# Designing a minibinder for a nucleotidyl transferase domain

The target is a polymerase nucleotidyl transferase domain-containing protein from Desulfuromonadales. The site spans a helix running through Tyr55 to Glu66, a strand from Val72 to Thr76, and neighboring residues.

Target sequence: MKSDEFFKTINNHRSELYRLGVSRIGLFGSAVRNEARSDSDLDFLVEFRPGEKNYDHFFDLAELLESLFGQVDLLTVESVSPVLRKRIFEDARFETIGVGRDAACYFSICRN

Starting binder, 76 residues: QRESEKYRRARRLLSMFLDYIRAGEPLRDADGREVSVTLGLNYLLVLAEDFEESGDREMARLTREVRREVIRKANQ

A model of the two together, with the target as the first chain:
Amino acid sequence: MKSDEFFKTINNHRSELYRLGVSRIGLFGSAVRNEARSDSDLDFLVEFRPGEKNYDHFFDLAELLESLFGQVDLLTVESVSPVLRKRIFEDARFETIGVGRDAACYFSICRN
Amino acid sequence: QRESEKYRRARRLLSMFLDYIRAGEPLRDADGREVSVTLGLNYLLVLAEDFEESGDREMARLTREVRREVIRKANQ
């Protein structure tokens, strides 16, 4: 999958991703995968907003991504080993979905 | 009731891994779709953290032990 197609698809689903607690979602190559051998081209990395990470949100996010892209691997930023984190953030391409109060403004807080 | 729902979801997830650990059978969700081991390991990690947040340290510990067993099996 090309990264442009990833970002187009993600942007078409921003509201649902926000409801699932997503702060950032990214695509990165298997070379930055946590300790595993590189044998896959695509992995998804998620960062949740504070207090939004839970099993239900992670599960629903994984199901959404599978419906959009087929079989996927989904990792949280916390599951990446510290050794690989710097490389992952340098090599990955992220889309920002929400950063707390500013992202919440899109829904109706700015009705003034 | 809410405790029953949470433990039912955890039991289903953990039982999925028993077949993998014991017999090497592919991981499958409730709809029968195959789940990658990598994704399954991340489900277990988030579930254990969820139990920790809710104060159920015993279930958190057991969930982490299942995750360790899956890693051991995957490295065979």

Every structure and binding outcome here is computed, not measured. Each design mutates the best binder so far, called the working design. Initially this is the starting binder, which has no reliable modelled pose. Mutations always refer to the binder.

## 1. Leu39Trp and Val46Leu

Q: Is this design predicted to bind better than, worse than, or the same as the working design?

A: Worse. Both mutations enlarge hydrophobic side chains on helix 2. Neither design docks convincingly, so contacts cannot explain the difference.

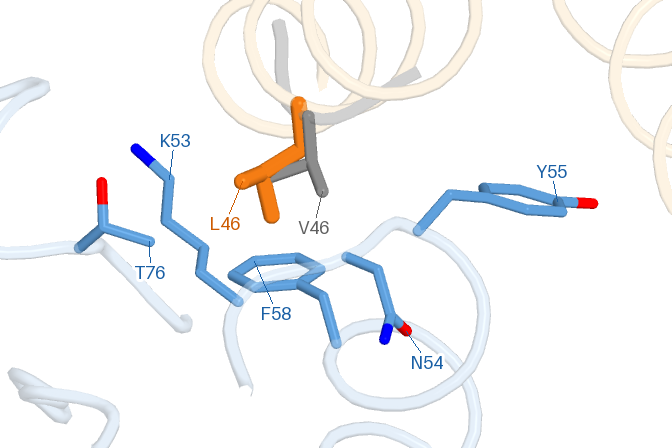
Val46Leu near target Lys53, Tyr55 and Phe58, with the old side chain gray, the new one orange and target residues blue. The close-ups each come from a single predicted structure, whose polar contacts are dashed; the text goes by what most predictions agree on, which may be fewer bonds.

## 2. Asp29Asn

Q: Does this mutation improve predicted binding?

A: Yes, and it enters the working design. A pose emerges in which loop residue Asn29 grazes target Glu66. Replacing a carboxylate with a similarly sized neutral amide probably relieves repulsion from this acidic surface.

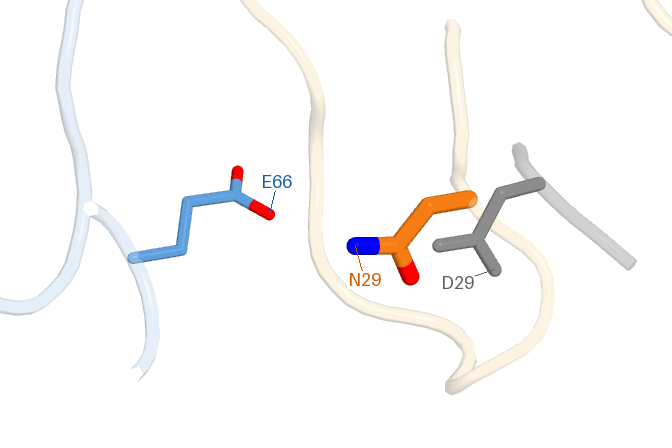
Asp29Asn beside target Glu66.

## 3. Gln1Ser and Tyr43His

Q: Is this pair a predicted upgrade?

A: Yes, a large one, and both are carried forward. On helix 2, Tyr43 lay against target Tyr55, Phe58, Phe59 and Ala62. The smaller His43 keeps the three aromatic partners and adds a hydrogen bond to Tyr55, while binder Leu13 and Asn42 lose some packing. Position 1 makes no lasting contact either way, so histidine is the likelier cause, though it is not tested alone.

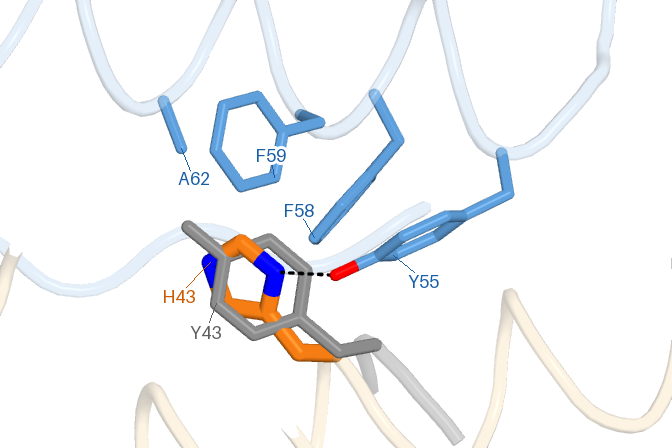
Tyr43His among target Tyr55, Phe58, Phe59 and Ala62.

## 4. Ala30Ser and Thr38Ser

Q: How does predicted binding compare with the working design?

A: It is better, and both mutations stay. Unlike alanine, loop residue Ser30 hydrogen-bonds to target Glu63, through both side chain and backbone. On helix 2, position 38 trades packing against target Asp73 for a hydrogen bond, while binder Ser36 loses its own. Binder Asn29 and Arg33 also gain hydrogen bonds to target Glu66. Small donors seem to suit these carboxylates, although the serines' contributions cannot be separated.

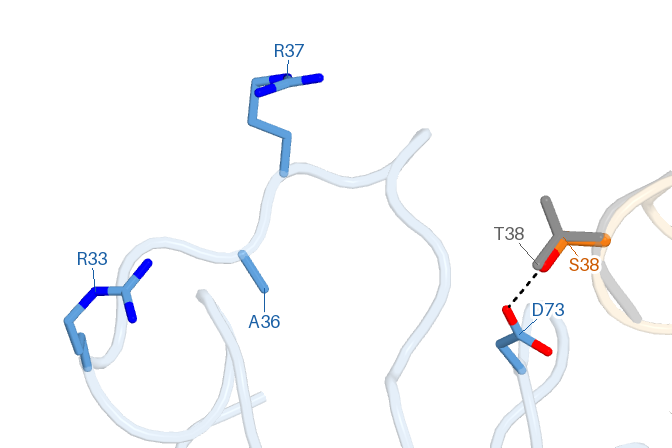
Thr38Ser near target Asp73, Arg33, Ala36 and Arg37.

## 5. Leu39Met

Q: Is an improvement in binding expected?

A: No, it is about level, so leucine stays. Leu39, on helix 2, rests on target Glu66, Asp73 and Leu74. Methionine exchanges Glu66 for Ala62, apparently an even trade between flexible hydrophobic side chains.

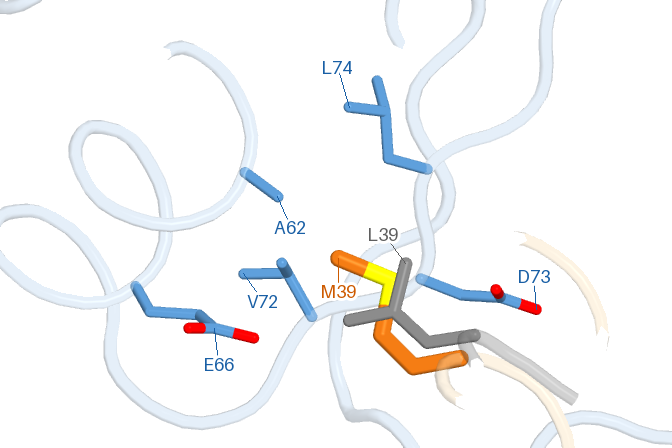
Leu39Met near target Ala62, Glu66, Asp73 and Leu74.

## 6. Glu5Arg and Val35Ile

Q: Does the model rate these as an upgrade?

A: No, a sideways move, and neither is kept. Position 5, on helix 1, only brushes target Asp56 with either charge. In the loop, Ile35 adds a faint contact with target Gln71 to valine's with Glu66. Both positions look peripheral.

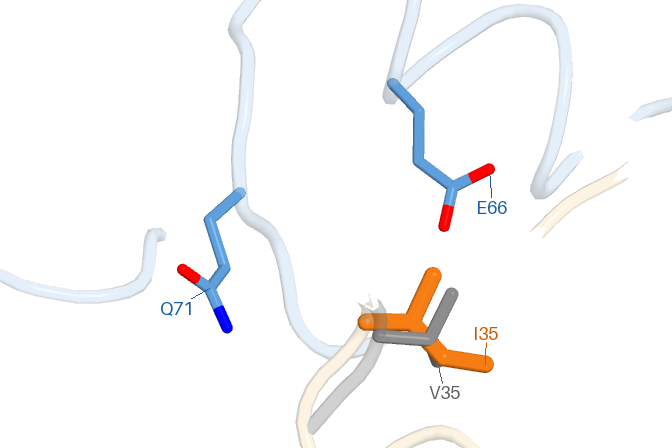
Val35Ile near target Glu66 and Gln71.

## 7. Leu39Met and His43Ala

Q: Is predicted binding better, worse or unchanged?

A: Far worse, with no dependable pose. Because Leu39Met alone is neutral, His43Ala is the probable cause. A methyl group cannot replace histidine's aromatic packing or its hydrogen bond to target Tyr55.

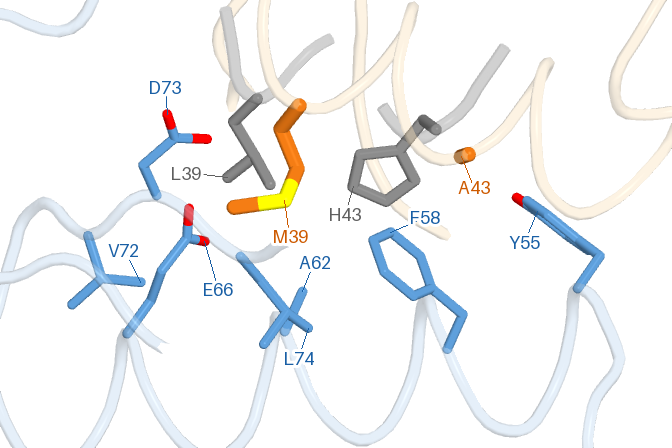
Leu39Met and His43Ala near target Tyr55, Phe58, Ala62 and Leu74.

## 8. Ser30Thr and Leu39Ile

Q: Do these mutations improve modelled binding?

A: No, it regresses. Thr30 retains a hydroxyl but loses both hydrogen bonds to target Glu63, and binder Arg33 releases target Glu66. Ile39 shifts from target Glu66 and Leu74 toward Gln71 and Val72. Both new side chains branch next to the backbone, which may disturb the fit at either position.

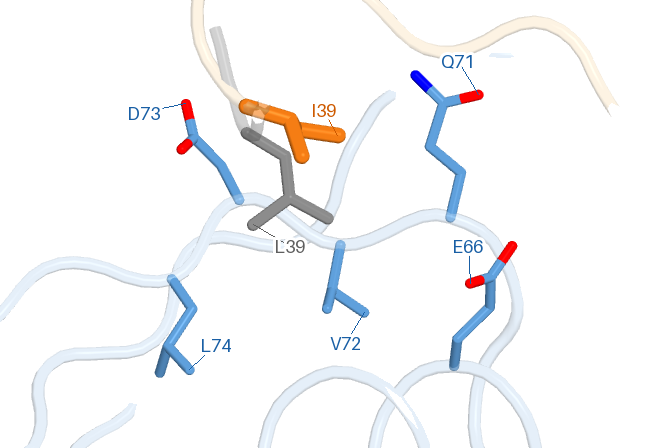
Leu39Ile near target Glu66 and Gln71 through Leu74.

## 9. Lys6Ala and Arg9Leu

Q: Is this design expected to be an upgrade?

A: No, it is a steep downgrade, and the pose becomes unreliable. On helix 1, Arg9 packs against target Tyr55 and Phe59 and forms salt bridges with Asp56 and Asp60, while Lys6 skims Asp56. Removing two positive charges beside these aspartates plausibly explains the loss.

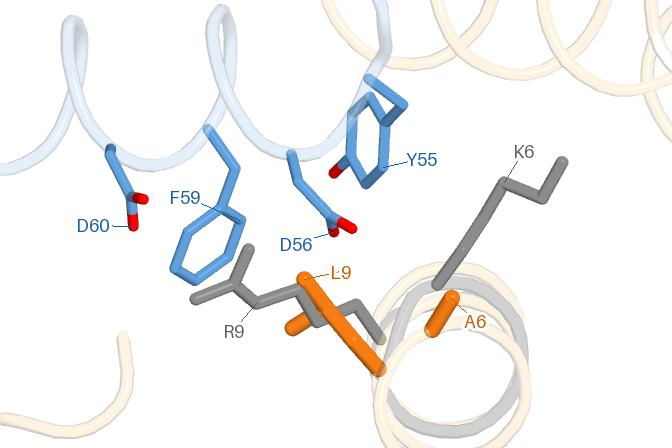
Arg9Leu and Lys6Ala laid onto the earlier pose, near target Tyr55, Asp56, Phe59 and Asp60.

## 10. Ser36Ala and Glu49Trp

Q: Where does this design stand in predicted binding?

A: Far below the working design, without a credible pose. Loop residue Ser36 only grazes target Val72, but Glu49 on helix 2 forms a salt bridge with target Lys53, despite lying near Glu78. Bulky, neutral tryptophan cannot form that bridge, though the serine's loss may also matter.

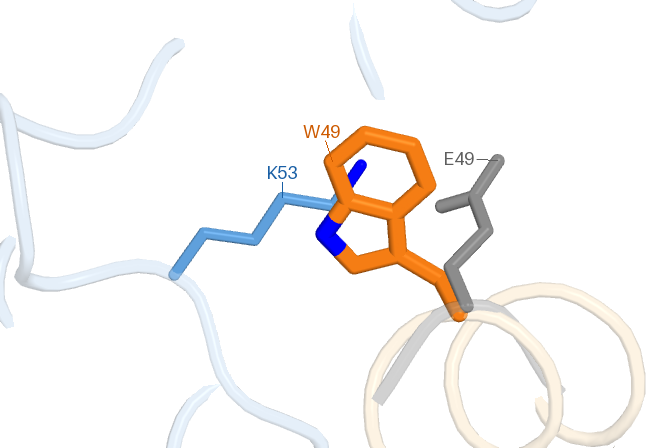
Glu49Trp laid onto the earlier pose, beside target Lys53.

## 11. Asn29Glu and His43Ser

Q: Does this pair represent a predicted improvement?

A: No, a regression. Glu29 loses asparagine's hydrogen bond to target Glu66 and brings negative charge near Glu63, while binder Ser30 and Arg33 lose their hydrogen bonds. Ser43 hardly reaches target Tyr55 and Phe58. Binder Val46 gains packing on target Lys53, but both the loop and the aromatic contacts suffer.

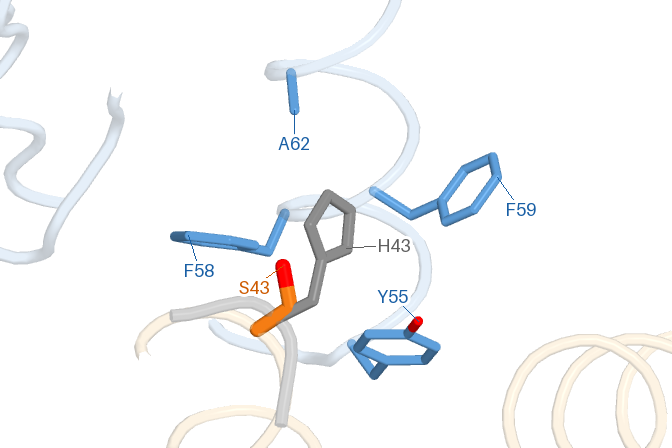
His43Ser near target Tyr55, Phe58, Phe59 and Ala62.

## 12. Glu65Ser

Q: Is this mutation a computed upgrade?

A: No, it is a sideways move and is not kept. Position 65 sits on helix 3, where neither side chain makes lasting contact with the target.

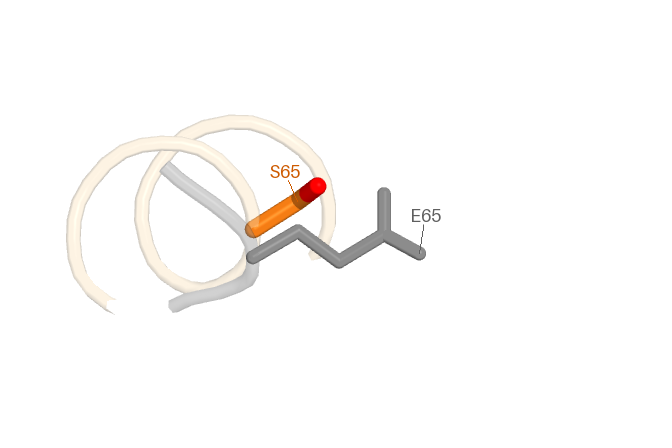
Glu65Ser, with no target residue close enough to draw.

## 13. Lys6Glu and Leu39Ile

Q: Is this design modelled as better, worse or the same?

A: Far worse, and it no longer docks convincingly. Glu6 reverses the charge near target Asp56, while Ile39 replaces the leucine resting on target Leu74. Design 8 keeps a pose with Ile39, so repulsion at position 6 may contribute.

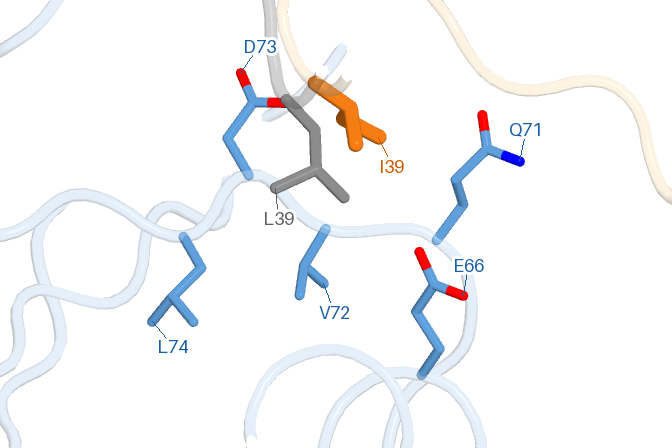
Leu39Ile near target Glu66, Val72, Asp73 and Leu74.

## 14. Ser38Lys and Asp50Glu

Q: Does predicted binding improve?

A: No, it declines. Lys38 replaces serine's hydrogen bond with salt bridges to target Asp43 and Asp73. On helix 2, Glu50 preserves aspartate's packing on target Asn54 and Tyr55 and its hydrogen bond to the Tyr55 backbone. These favorable-looking contacts do not explain the decline.

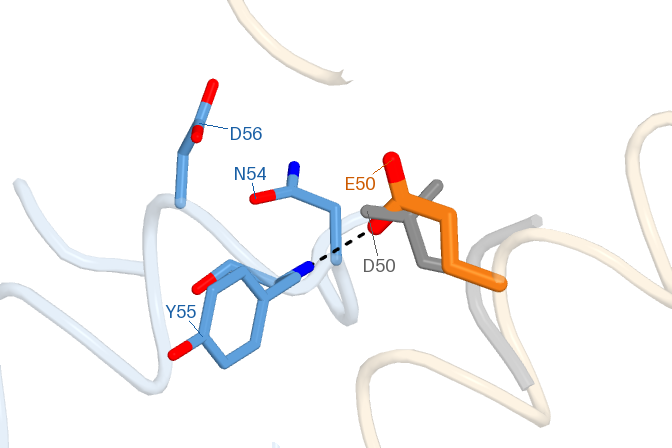
Asp50Glu near target Asn54, Tyr55 and Asp56.

## 15. Glu5Thr and Lys6Leu

Q: Is this pair predicted to be an upgrade?

A: No, a severe downgrade that leaves no trustworthy pose. Both original residues touch target Asp56 only lightly, so contacts say little. Yet every design replacing Lys6 loses its pose, suggesting that its charge matters, although another mutation always accompanies the change.

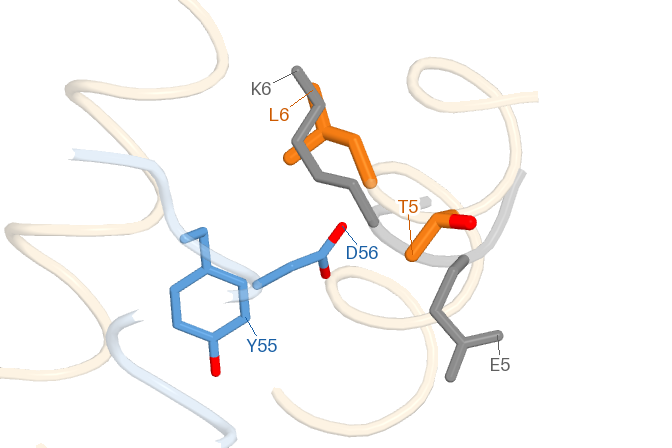
Lys6Leu and Glu5Thr laid onto the earlier pose, near target Tyr55 and Asp56.

## 16. Arg9Phe and His43Trp

Q: Is binding expected to be better, worse or the same?

A: Far worse, with no settled pose. Aromatic rings might seem suited to target Tyr55 and Phe59, but Phe9 cannot make arginine's salt bridges, and Trp43 may be too bulky for histidine's place. Either could be responsible.

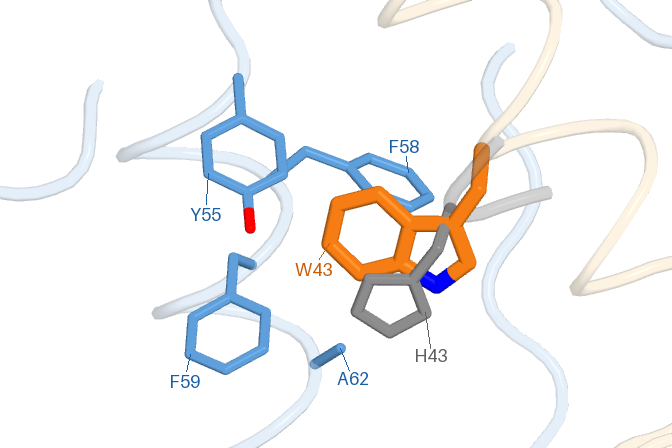
His43Trp among target Tyr55, Phe58, Phe59 and Ala62.

## 17. Glu5Arg and Arg33Lys

Q: Do these mutations improve computed binding?

A: No, it is about the same, and neither is kept. Arg5 forms a salt bridge with target Asp56, while Lys33 loses arginine's hydrogen bond to the backbone of target Glu66. The effects may cancel, or both may be small.

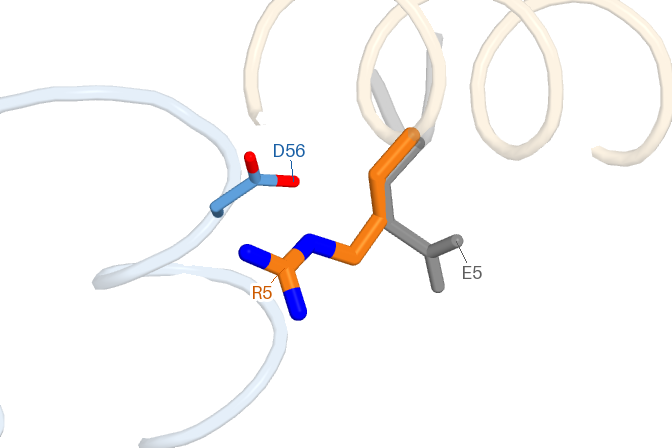
Glu5Arg beside target Asp56.

## What this target wants

The best design is design 4, carrying Gln1Ser, Asp29Asn, Ala30Ser, Thr38Ser and Tyr43His. It has a confidently modelled interface and is predicted to bind far better than the starting binder.

Final sequence: SRESEKYRRARRLLSMFLDYIRAGEPLRNSDGREVSVSLGLNHLLVLAEDFEESGDREMARLTREVRREVIRKANQ

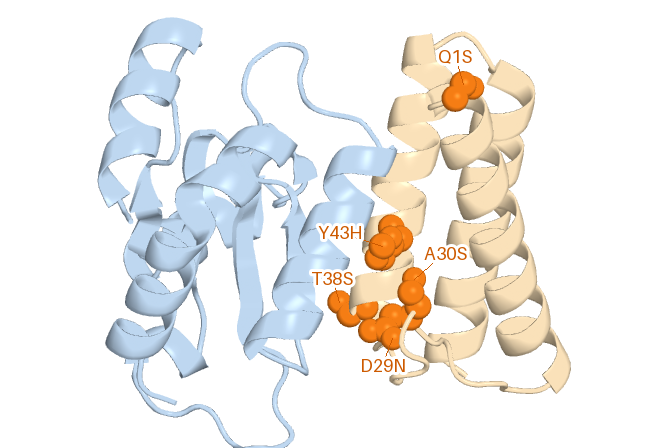
The final complex, with the target pale blue, the binder pale orange and side chains that differ from the start as orange spheres.

The predictions favor packing helix 2 against the target's aromatic patch of Tyr55, Phe58 and Phe59. His43 supplies a compact ring that also hydrogen-bonds, supported by hydrophobic Val46 and Leu47 and by Asp50, which bonds to the target backbone. Leucine or methionine at binder position 39 covers target Leu74.

Around this core, the predictions favor hydrogen-bond donors and complementary charges. Binder Asn29 and Ser30 meet target Glu66 and Glu63, while binder Ser38 and Asn42 meet target Asp73. Binder Arg9 bridges target Asp56 and Asp60, with Lys6 nearby, and binder Glu49 pairs with target Lys53.

The predictions argue against negative charge at binder position 29. More tentatively, since these mutations come in pairs, they discourage losing positive charge at 6 or 9, very small or very large side chains at 43, branching next to the backbone at 30 or 39, and tryptophan at 49. An added salt bridge does not guarantee better predicted binding.